User: How does this antibody Fv sit on its target, a DUF3006 domain-containing protein from Bacillota?

Target: MAISERQAMVIDRIVDGVWAVLLSGDGQKQLTVPVEKLPAGSREGMWLQVRLEDGRLVEAELDLEKTEEVKARIQLKRARLLERMQRREGGT

Starting design: VH: EVQLVESGGGLVQPGGSLRLSCAASGFTDSISYMHWVRQAPGKGLEWVAYINANAGITSYADSVKGRFTISADTSKNTAYLQMNSLRAEDTAVYYCARFGQEDGDPKYYWGQGTLVTVSS VL: DIQMTQSPSSLSASVGDRVTITCRASQSVKPILAWYQQKPGKAPKLLIYSASKLASGVPSRFSGSRSGTDFTLTISSLQPEDFATYYCQQFPDFPYTFGQGTKVEIK

Computed backbone of the complex, before any changes:
Amino acid sequence: MAISERQAMVIDRIVDGVWAVLLSGDGQKQLTVPVEKLPAGSREGMWLQVRLEDGRLVEAELDLEKTEEVKARIQLKRARLLERMQRREGGT
Amino acid sequence: EVQLVESGGGLVQPGGSLRLSCAASGFTDSISYMHWVRQAPGKGLEWVAYINANAGITSYADSVKGRFTISADTSKNTAYLQMNSLRAEDTAVYYCARFGQEDGDPKYYWGQGTLVTVSS
Amino acid sequence: DIQMTQSPSSLSASVGDRVTITCRASQSVKPILAWYQQKPGKAPKLLIYSASKLASGVPSRFSGSRSGTDFTLTISSLQPEDFATYYCQQFPDFPYTFGQGTKVEIK
């Protein structure tokens, strides 16, 4: 009997062009799979919706909406940090 | 002329803090990820921490969780290791390193290391 | 966590000898194992990647192989510059783990 789980994972690294390391958002789960098991167009930094059976990857789909959401959140965080730095140093 | 250069090591008392830097130069692209690996005098290698700045992911060895924080400034191609609540067993040479790349290039890079000594 | 048990911890050998160093993984790992050479006061230098592929600029006397969870580094004819400490490294699964090292000394 297989245990089936669906979850979001990010393509954290692609090692030596062959192996993809997938991490859960909290970094507590990791899974390493051959890159050919990933959807076409998969790149480092993209998020996937995966289905696991007994810890093995059986389905993976690109989650482009989450990928863009996370990218936008990171860019906004960087912009706010830069703005705070400029306000503190603007009198010089 | 690809280099990783660590700095910020030194002598510190137990319970103290230190911030290490790893400056990357000679790469054709900005860094996205970095590892820290340490080696106690006369001992083997121990992985310490990882950051992927573009993905917002960090990971730590159990021995340093809660005490060490890895960060990066991709605009400066520099990674940092903030070390707090230092203990004698943290004494080591600290290397920054990059292992494997997406394009299959087997260029694994190591810096020359910076020594951290935690002693009274 | 994956432990890498490296053996022997040290060995003495003469120039020209065939040297074999083994790392055993505590569980099944991907065939992405690196072998490093380290000399005193220096950072590790990559010799072998992906268990068996020779890194650029590394002499062909170095080779790596895998059988199940056993990984082997072989130096076919030891040279004076090969006296060093050798490490295996498991990746890409976090936490990364290294073998304990094998010091190769002059007999």
């Amino acid at each position: 009997m297989a245990i089936s789980e669906r979850q979001a994972m990010v393509i954290d690294r692609i090692v030596d062009g062959v192996w993809a390391v997938l991490l859960s958002g909290d970094g507590q789960k990791q899974l390493t799979v051959p890159v050919e098991k990933l959807p076409a167009g998969s790149r480092e930094g993209m998020w996937l919706q995966v289905r696991l059976e007994d810890g093995r990857l059986v389905e993976a789909e690109l989650d482009l909406e989450k990928t863009e959401e996370v990218k936008a959140r990171i860019q906004l965080k960087r912009a706010r940090l830069l703005e705070r730095m400029q306000r503190r140093e603007g009198g010089t | 002329e690809v280099q990783l250069v660590e700095s910020g090591g030194g002598l510190v008392q137990p319970g103290g803090s230190l911030r290490l830097s790893c400056a990357a130069s000679g790469f054709t692209d900005s860094i996205s990820y970095m590892h820290w690996v340490r080696q106690a005098p006369g001992k083997g290698l121990e992985w310490v921490a990882y950051i992927n700045a573009n993905a917002g992911i960090t990971s730590y060895a159990d021995s340093v969780k809660g005490r060490f924080t890895i960060s990066a400034d991709t605009s400066k191609n520099t990674a940092y290791l903030q070390m707090n609540s230092l203990r004698a067993e943290d004494t080591a040479v600290y290397y920054c390193a990059r292992f494997g790349q997406e394009d299959g290039d087997p260029k694994y890079y190591w810096g020359q290391g910076t020594l951290v000594t935690v002693s009274s | 966590d994956i432990q890498m048990t490296q053996s022997p911890s040290s060995l003495s050998a003469s120039v020209g000898d065939r040297v074999t160093i083994t790392c055993r993984a505590s569980q099944s790992v991907k065939p992405i194992l690196a072998w490093y050479q380290q000399k005193p006061g220096k950072a590790p230098k990559l010799l072998i990647y992906s268990a068996s592929k020779l890194a650029s600029g590394v002499p062909s006397r170095f080779s790596g192989s895998r059988s199940g969870t056993d990984f082997t580094l072989t130096i076919s004819s030891l040279q004076p510059e090969d006296f060093a400490t050798y490490y295996c490294q498991q990746f890409p699964d976090f936490p990364y783990t290294f073998g304990q090292g094998t010091k190769v000394e002059i007999k």

Expert: All structures and outcomes here are predicted rather than measured. Numbering is sequential along each chain; H: and L: mark the antibody's heavy and light chains, and target residues have no prefix.

CDR-H2 hydrogen-bonds to D12 and rests against V10 and L23, all on strands. CDR-L1 covers W19, CDR-L3 reaches R13, V15, Q30 and T32, and CDR-L2 meets the loop residue D16.

User: What about L:I32F with L:P92D? L:I32 touches W19, while L:P92 contacts V15, V21 and T32 and bonds to R13 through its backbone.

Expert: This variant is far superior by the score and becomes the parent sequence. L:F32 spans V15, W19 and T32, and L:F91, L:D92 and L:Y96 all hydrogen-bond to Q30. Broader nonpolar cover and a resettled CDR-L3 may both help.

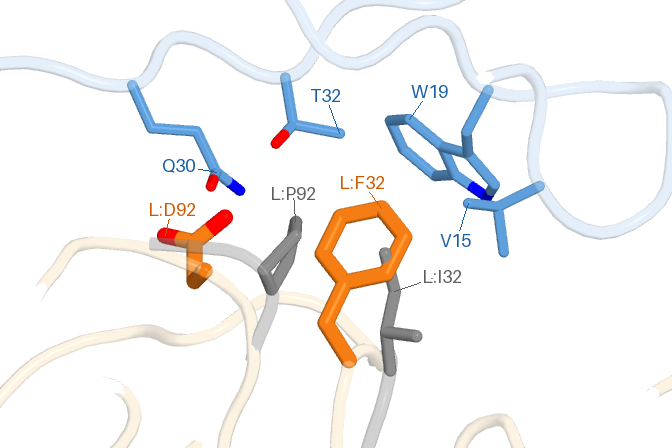
L:I32F and L:P92D by V15, W19, Q30 and T32, with the old binder overlaid on the new pose (old side chains gray, new orange, target blue). In every panel, a dashed line is a polar contact in that particular model; some don't hold up in repeat predictions, and the text doesn't count them.

User: Next come H:Y50E, H:Q101S and L:F32V. The old residues respectively bond to D12, bond to the D16 backbone, and cover V15, W19 and T32.

Expert: By the score it is far inferior, and no reliable pose emerges. Glutamate might repel D12, and valine offers less surface.

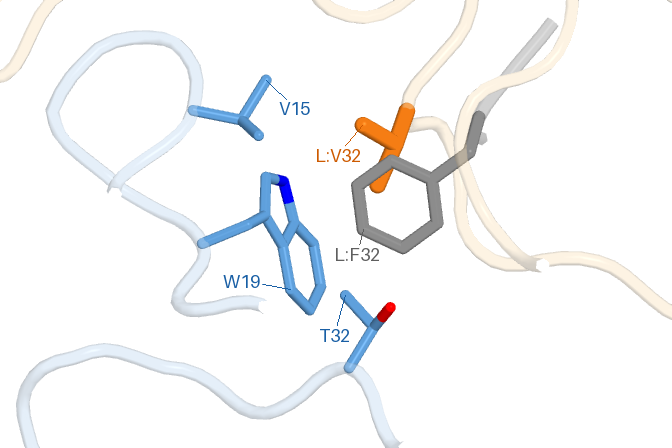
L:F32V with V15, W19 and T32.

User: And H:I57F with L:S50K? H:I57 nestles against V10, L23, G25 and W47; L:S50 hydrogen-bonds to D16.

Expert: The pair is far inferior by the score. L:K50 forms a salt bridge with D16, but H:F57 touches only L23 and G27, and L:P31 leaves W19. The ring may fit poorly where isoleucine sat.

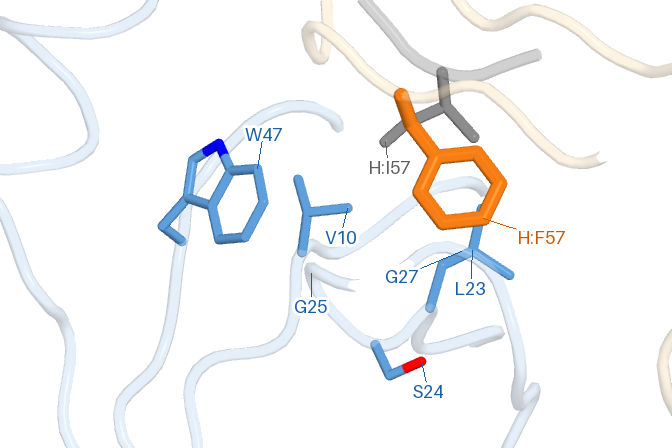
H:I57F with V10, L23, G25, G27 and W47.

User: What of H:F99D, at a position without steady contact, plus L:S50D, at the D16 partner?

Expert: That is inferior by the score. H:D99 pairs with R13, but L:D50 puts a negative charge beside D16, probably a repulsive arrangement.

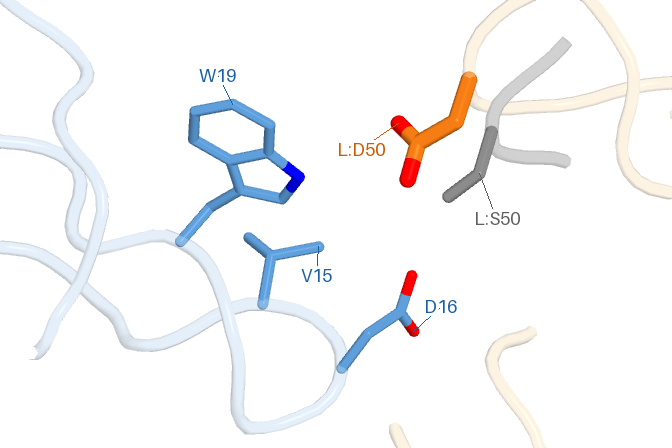
L:S50D with V15, D16 and W19.

User: Consider H:N54A, L:D92N and L:Y96W. H:N54 grazes I74, the L:D92 backbone bonds to Q30, and L:Y96 bonds to R13 and Q30.

Expert: The result is inferior by the score. The Q30 bonds survive, but L:W96 merely leans on R13, and H:I57 leaves L23. Losing the tyrosine hydroxyl may contribute.

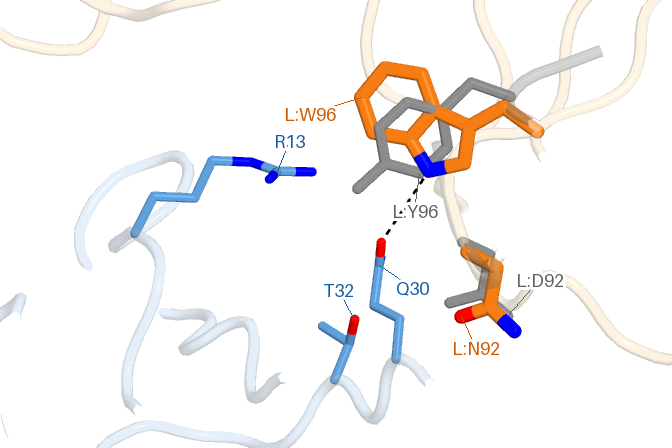
L:Y96W and L:D92N with R13, Q30 and T32.

User: How about H:Q101A and H:G104S? The glutamine bonds to the D16 backbone; the glycine has no lasting contact.

Expert: The score is essentially unchanged, and the parent sequence stays. Neither new residue engages the target. The glutamine's bond seems dispensable, though a new salt bridge from L:D93 to K29 could compensate.

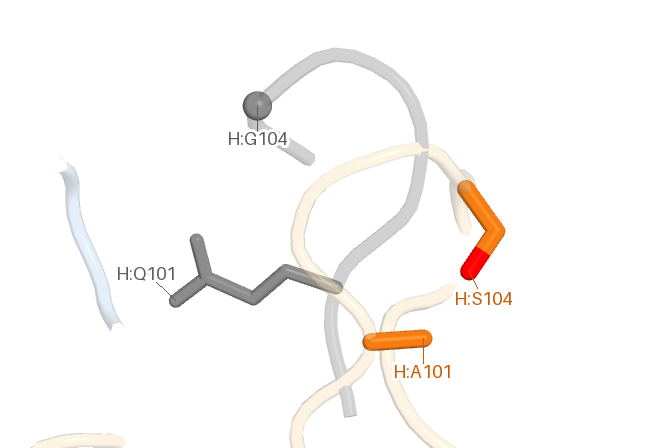
H:Q101A and H:G104S, with the old binder overlaid on the new pose and no target residue near enough to draw.

User: And L:F32L with L:F94T? L:F32 covers V15, W19 and T32, and L:F94 lies against L23.

Expert: This one is far inferior by the score. L:L32 keeps W19 and T32 but loses V15, while L:T94 only brushes G27, Q28 and Q30. Either loss of nonpolar contact could be responsible.

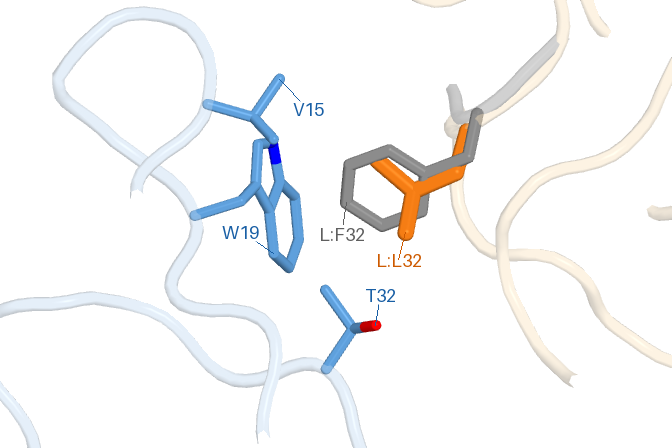
L:F32L with V15, W19 and T32.

User: What about H:I57T, L:D93N and L:F94Q? H:I57 and L:F94 both meet L23, and L:D93 bonds to the Q30 backbone.

Expert: Together they are far inferior by the score. L:N93 preserves its bond and H:T57 gains one to D12, but the threonine loses V10, G25 and W47, and L:Q94 hardly reaches L23. Polar residues seem ill suited to this hydrophobic patch.

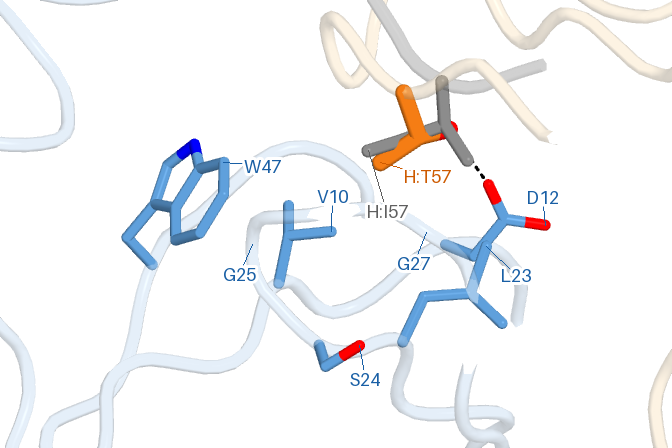
H:I57T with V10, D12, L23, G25 and W47.

User: Take H:G56V, L:F32N and L:S50R. H:G56 skims I74, L:F32 covers V15, W19 and T32, and L:S50 bonds to D16.

Expert: By the score, the variant is far inferior. L:R50 pairs with D16 and touches W19, and H:V56 grazes R73. However, L:N32 only bonds to T32, and H:I57 leaves V10 and L23. The salt bridge apparently cannot offset the lost packing.

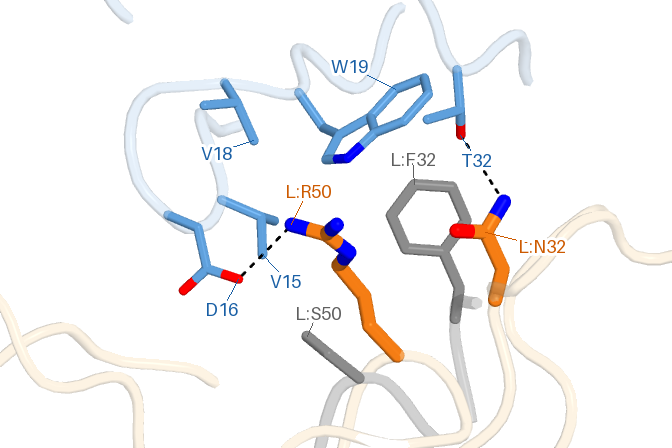
L:S50R and L:F32N with V15, D16, W19 and T32.

User: And H:G56N with the framework mutation L:Y49H? The old residues lightly touch I74 and D16, respectively.

Expert: It comes out inferior by the score. H:N56 bonds to K77 and L:H49 has no steady contact. H:I57 again slips off V10 and L23, so glycine next door may help position it.

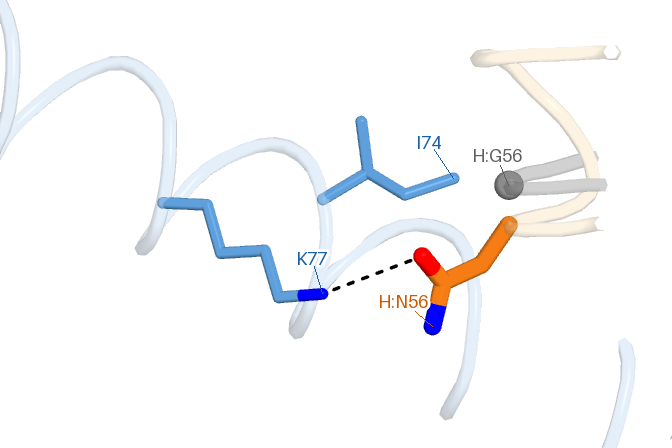
H:G56N with I74 and K77.

User: What of L:D93E and L:Y96N? Both old residues bond to Q30, and L:Y96 also to R13.

Expert: The pair is inferior by the score. Both replacements only graze Q30, and L:S50 loses its D16 bond. These polar contacts probably depend on side-chain reach.

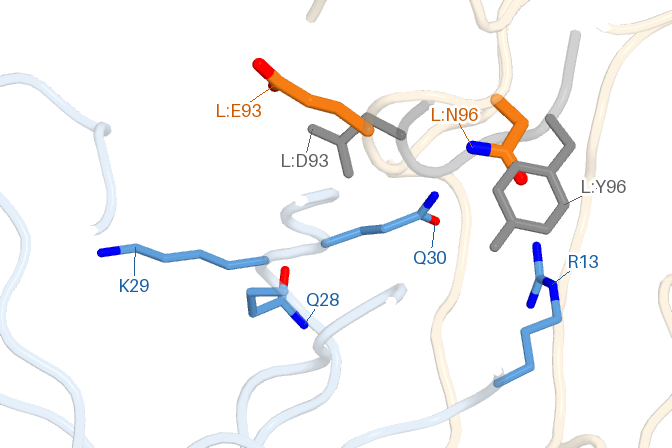
L:Y96N and L:D93E with R13, Q28, K29 and Q30.

User: How about L:F32A and L:D92L, changing the cover over V15 and W19 and a backbone partner of Q30?

Expert: That is far inferior by the score, with no dependable pose. Alanine is plausibly too small for the patch, though the leucine may also hurt.

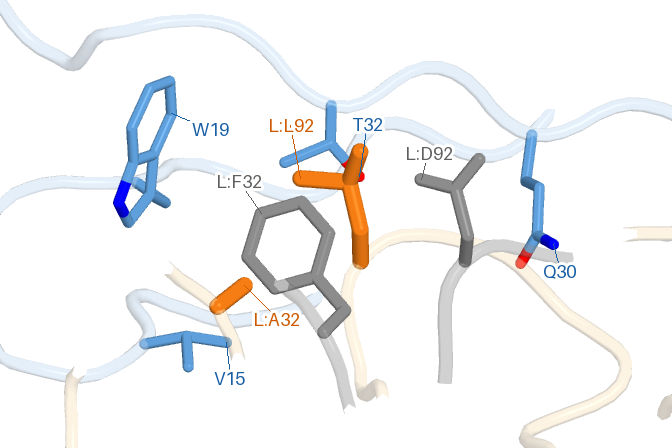
L:D92L and L:F32A with V15, W19, Q30 and T32.

User: Suppose L:D92L comes with H:N54H and L:Y49S, whose original residues brush I74 and D16?

Expert: This is also far inferior by the score. L:L92 keeps the backbone bond to Q30, H:H54 skims V70 and I74, and L:S49 has no steady contact. The contacts do not explain the drop.

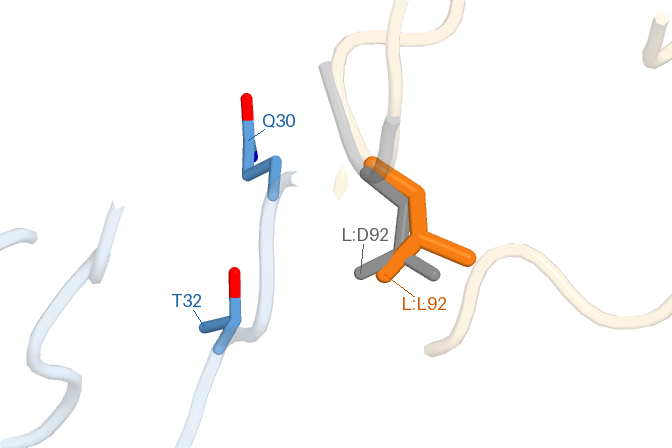
L:D92L with Q30 and T32.

User: And H:Y50F with H:A55I? H:Y50 bonds to D12, and H:A55 touches V10.

Expert: The variant is superior by the score and becomes the parent sequence. H:F50 trades D12 for L23, while H:I55 spreads over V10, D12 and G45. The larger aliphatic side chain may fill space that alanine left open.

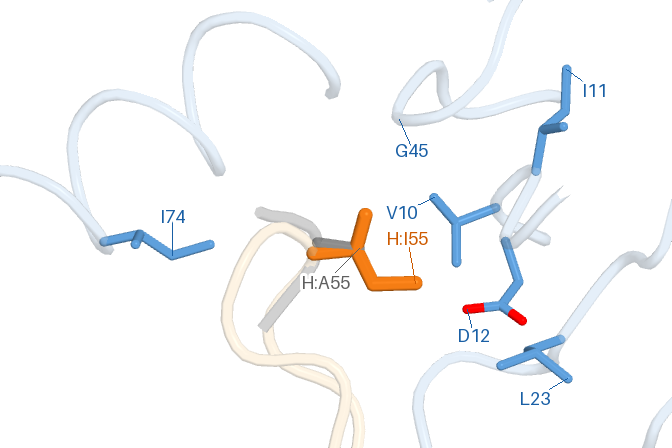
H:A55I with V10, D12, L23, G45 and I74.

User: What about H:F50Y, H:A53S and L:F32L? H:F50 touches L23, the H:A53 backbone bonds to R78, and L:F32 now contacts W19 and T32.

Expert: Superior by the score, this becomes the parent sequence. H:Y50 regains D12, H:S53 adds a second bond to the helix residue R78, and L:L32 meets V15 and T32. H:Y33 also engages R13 and E44. The added hydrogen bonds may account for the gain. Since leucine is tolerated here, L:F94T looks the likelier cause of the earlier drop, although the backgrounds differ.

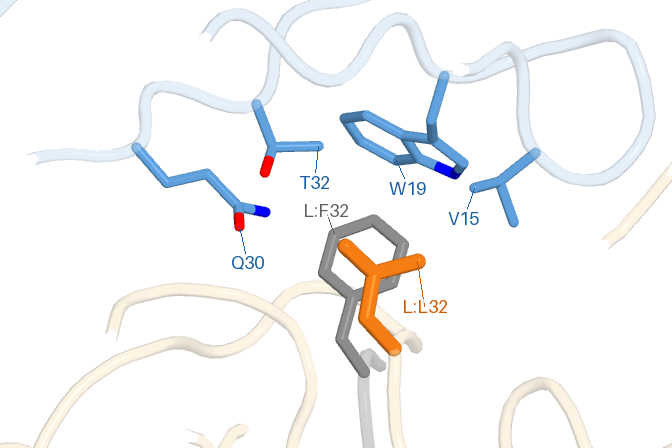
L:F32L with V15, W19, Q30 and T32.

User: And H:N54I, L:D92Y and L:Y96P? H:N54 now bonds to R78, L:D92 to Q30 and T32, and L:Y96 to R13 and Q30.

Expert: By the score, they are far inferior. L:Y92 retains bonds to both partners, but H:I54 only grazes I74 and L:P96 has no steady contact. Losing polar anchors on both chains is a likely cause.

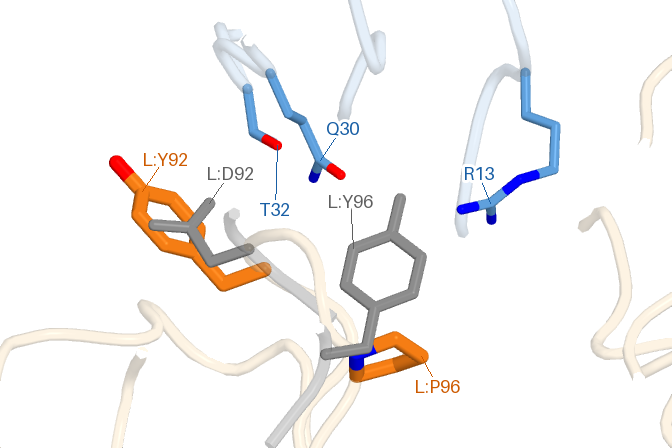
L:D92Y and L:Y96P with R13, Q30 and T32.

User: Which design is best overall?

Expert: The one carrying H:A53S, H:A55I, L:I32L and L:P92D relative to the start. It is far superior to the start by the score, with a confidently predicted interface.

Final design: VH: EVQLVESGGGLVQPGGSLRLSCAASGFTDSISYMHWVRQAPGKGLEWVAYINSNIGITSYADSVKGRFTISADTSKNTAYLQMNSLRAEDTAVYYCARFGQEDGDPKYYWGQGTLVTVSS VL: DIQMTQSPSSLSASVGDRVTITCRASQSVKPLLAWYQQKPGKAPKLLIYSASKLASGVPSRFSGSRSGTDFTLTISSLQPEDFATYYCQQFDDFPYTFGQGTKVEIK

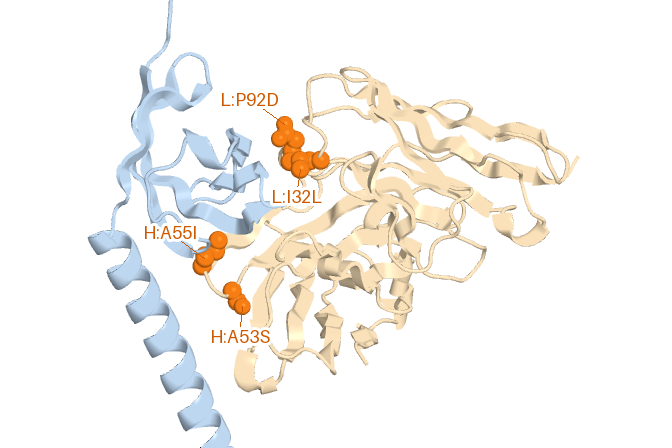
The whole final complex, with the target pale blue, the binder pale orange and side chains that differ from the start as orange spheres.

User: What does this target want from a binder?

Expert: The mutations came in groups, so individual roles are inferred. The predictions favor hydrophobic cover on the strands: isoleucines at H:55 and H:57 around V10, L:F94 on L23, and leucine or phenylalanine at L:32 near V15 and T32, with L:K30 and L:P31 over W19.

Around that, they favor well-placed hydrogen bonds: H:Y50 and H:N52 to D12, H:S53 and H:N54 to R78, L:D92 and L:D93 to Q30, L:Y96 to R13 and Q30, and a small L:S50 to D16.

They disfavor small or polar residues at L:32 and L:94, replacing H:G56, H:I57 or L:Y96, bulky residues at L:92, acids facing D12 or D16, and salt bridges gained at the expense of packing.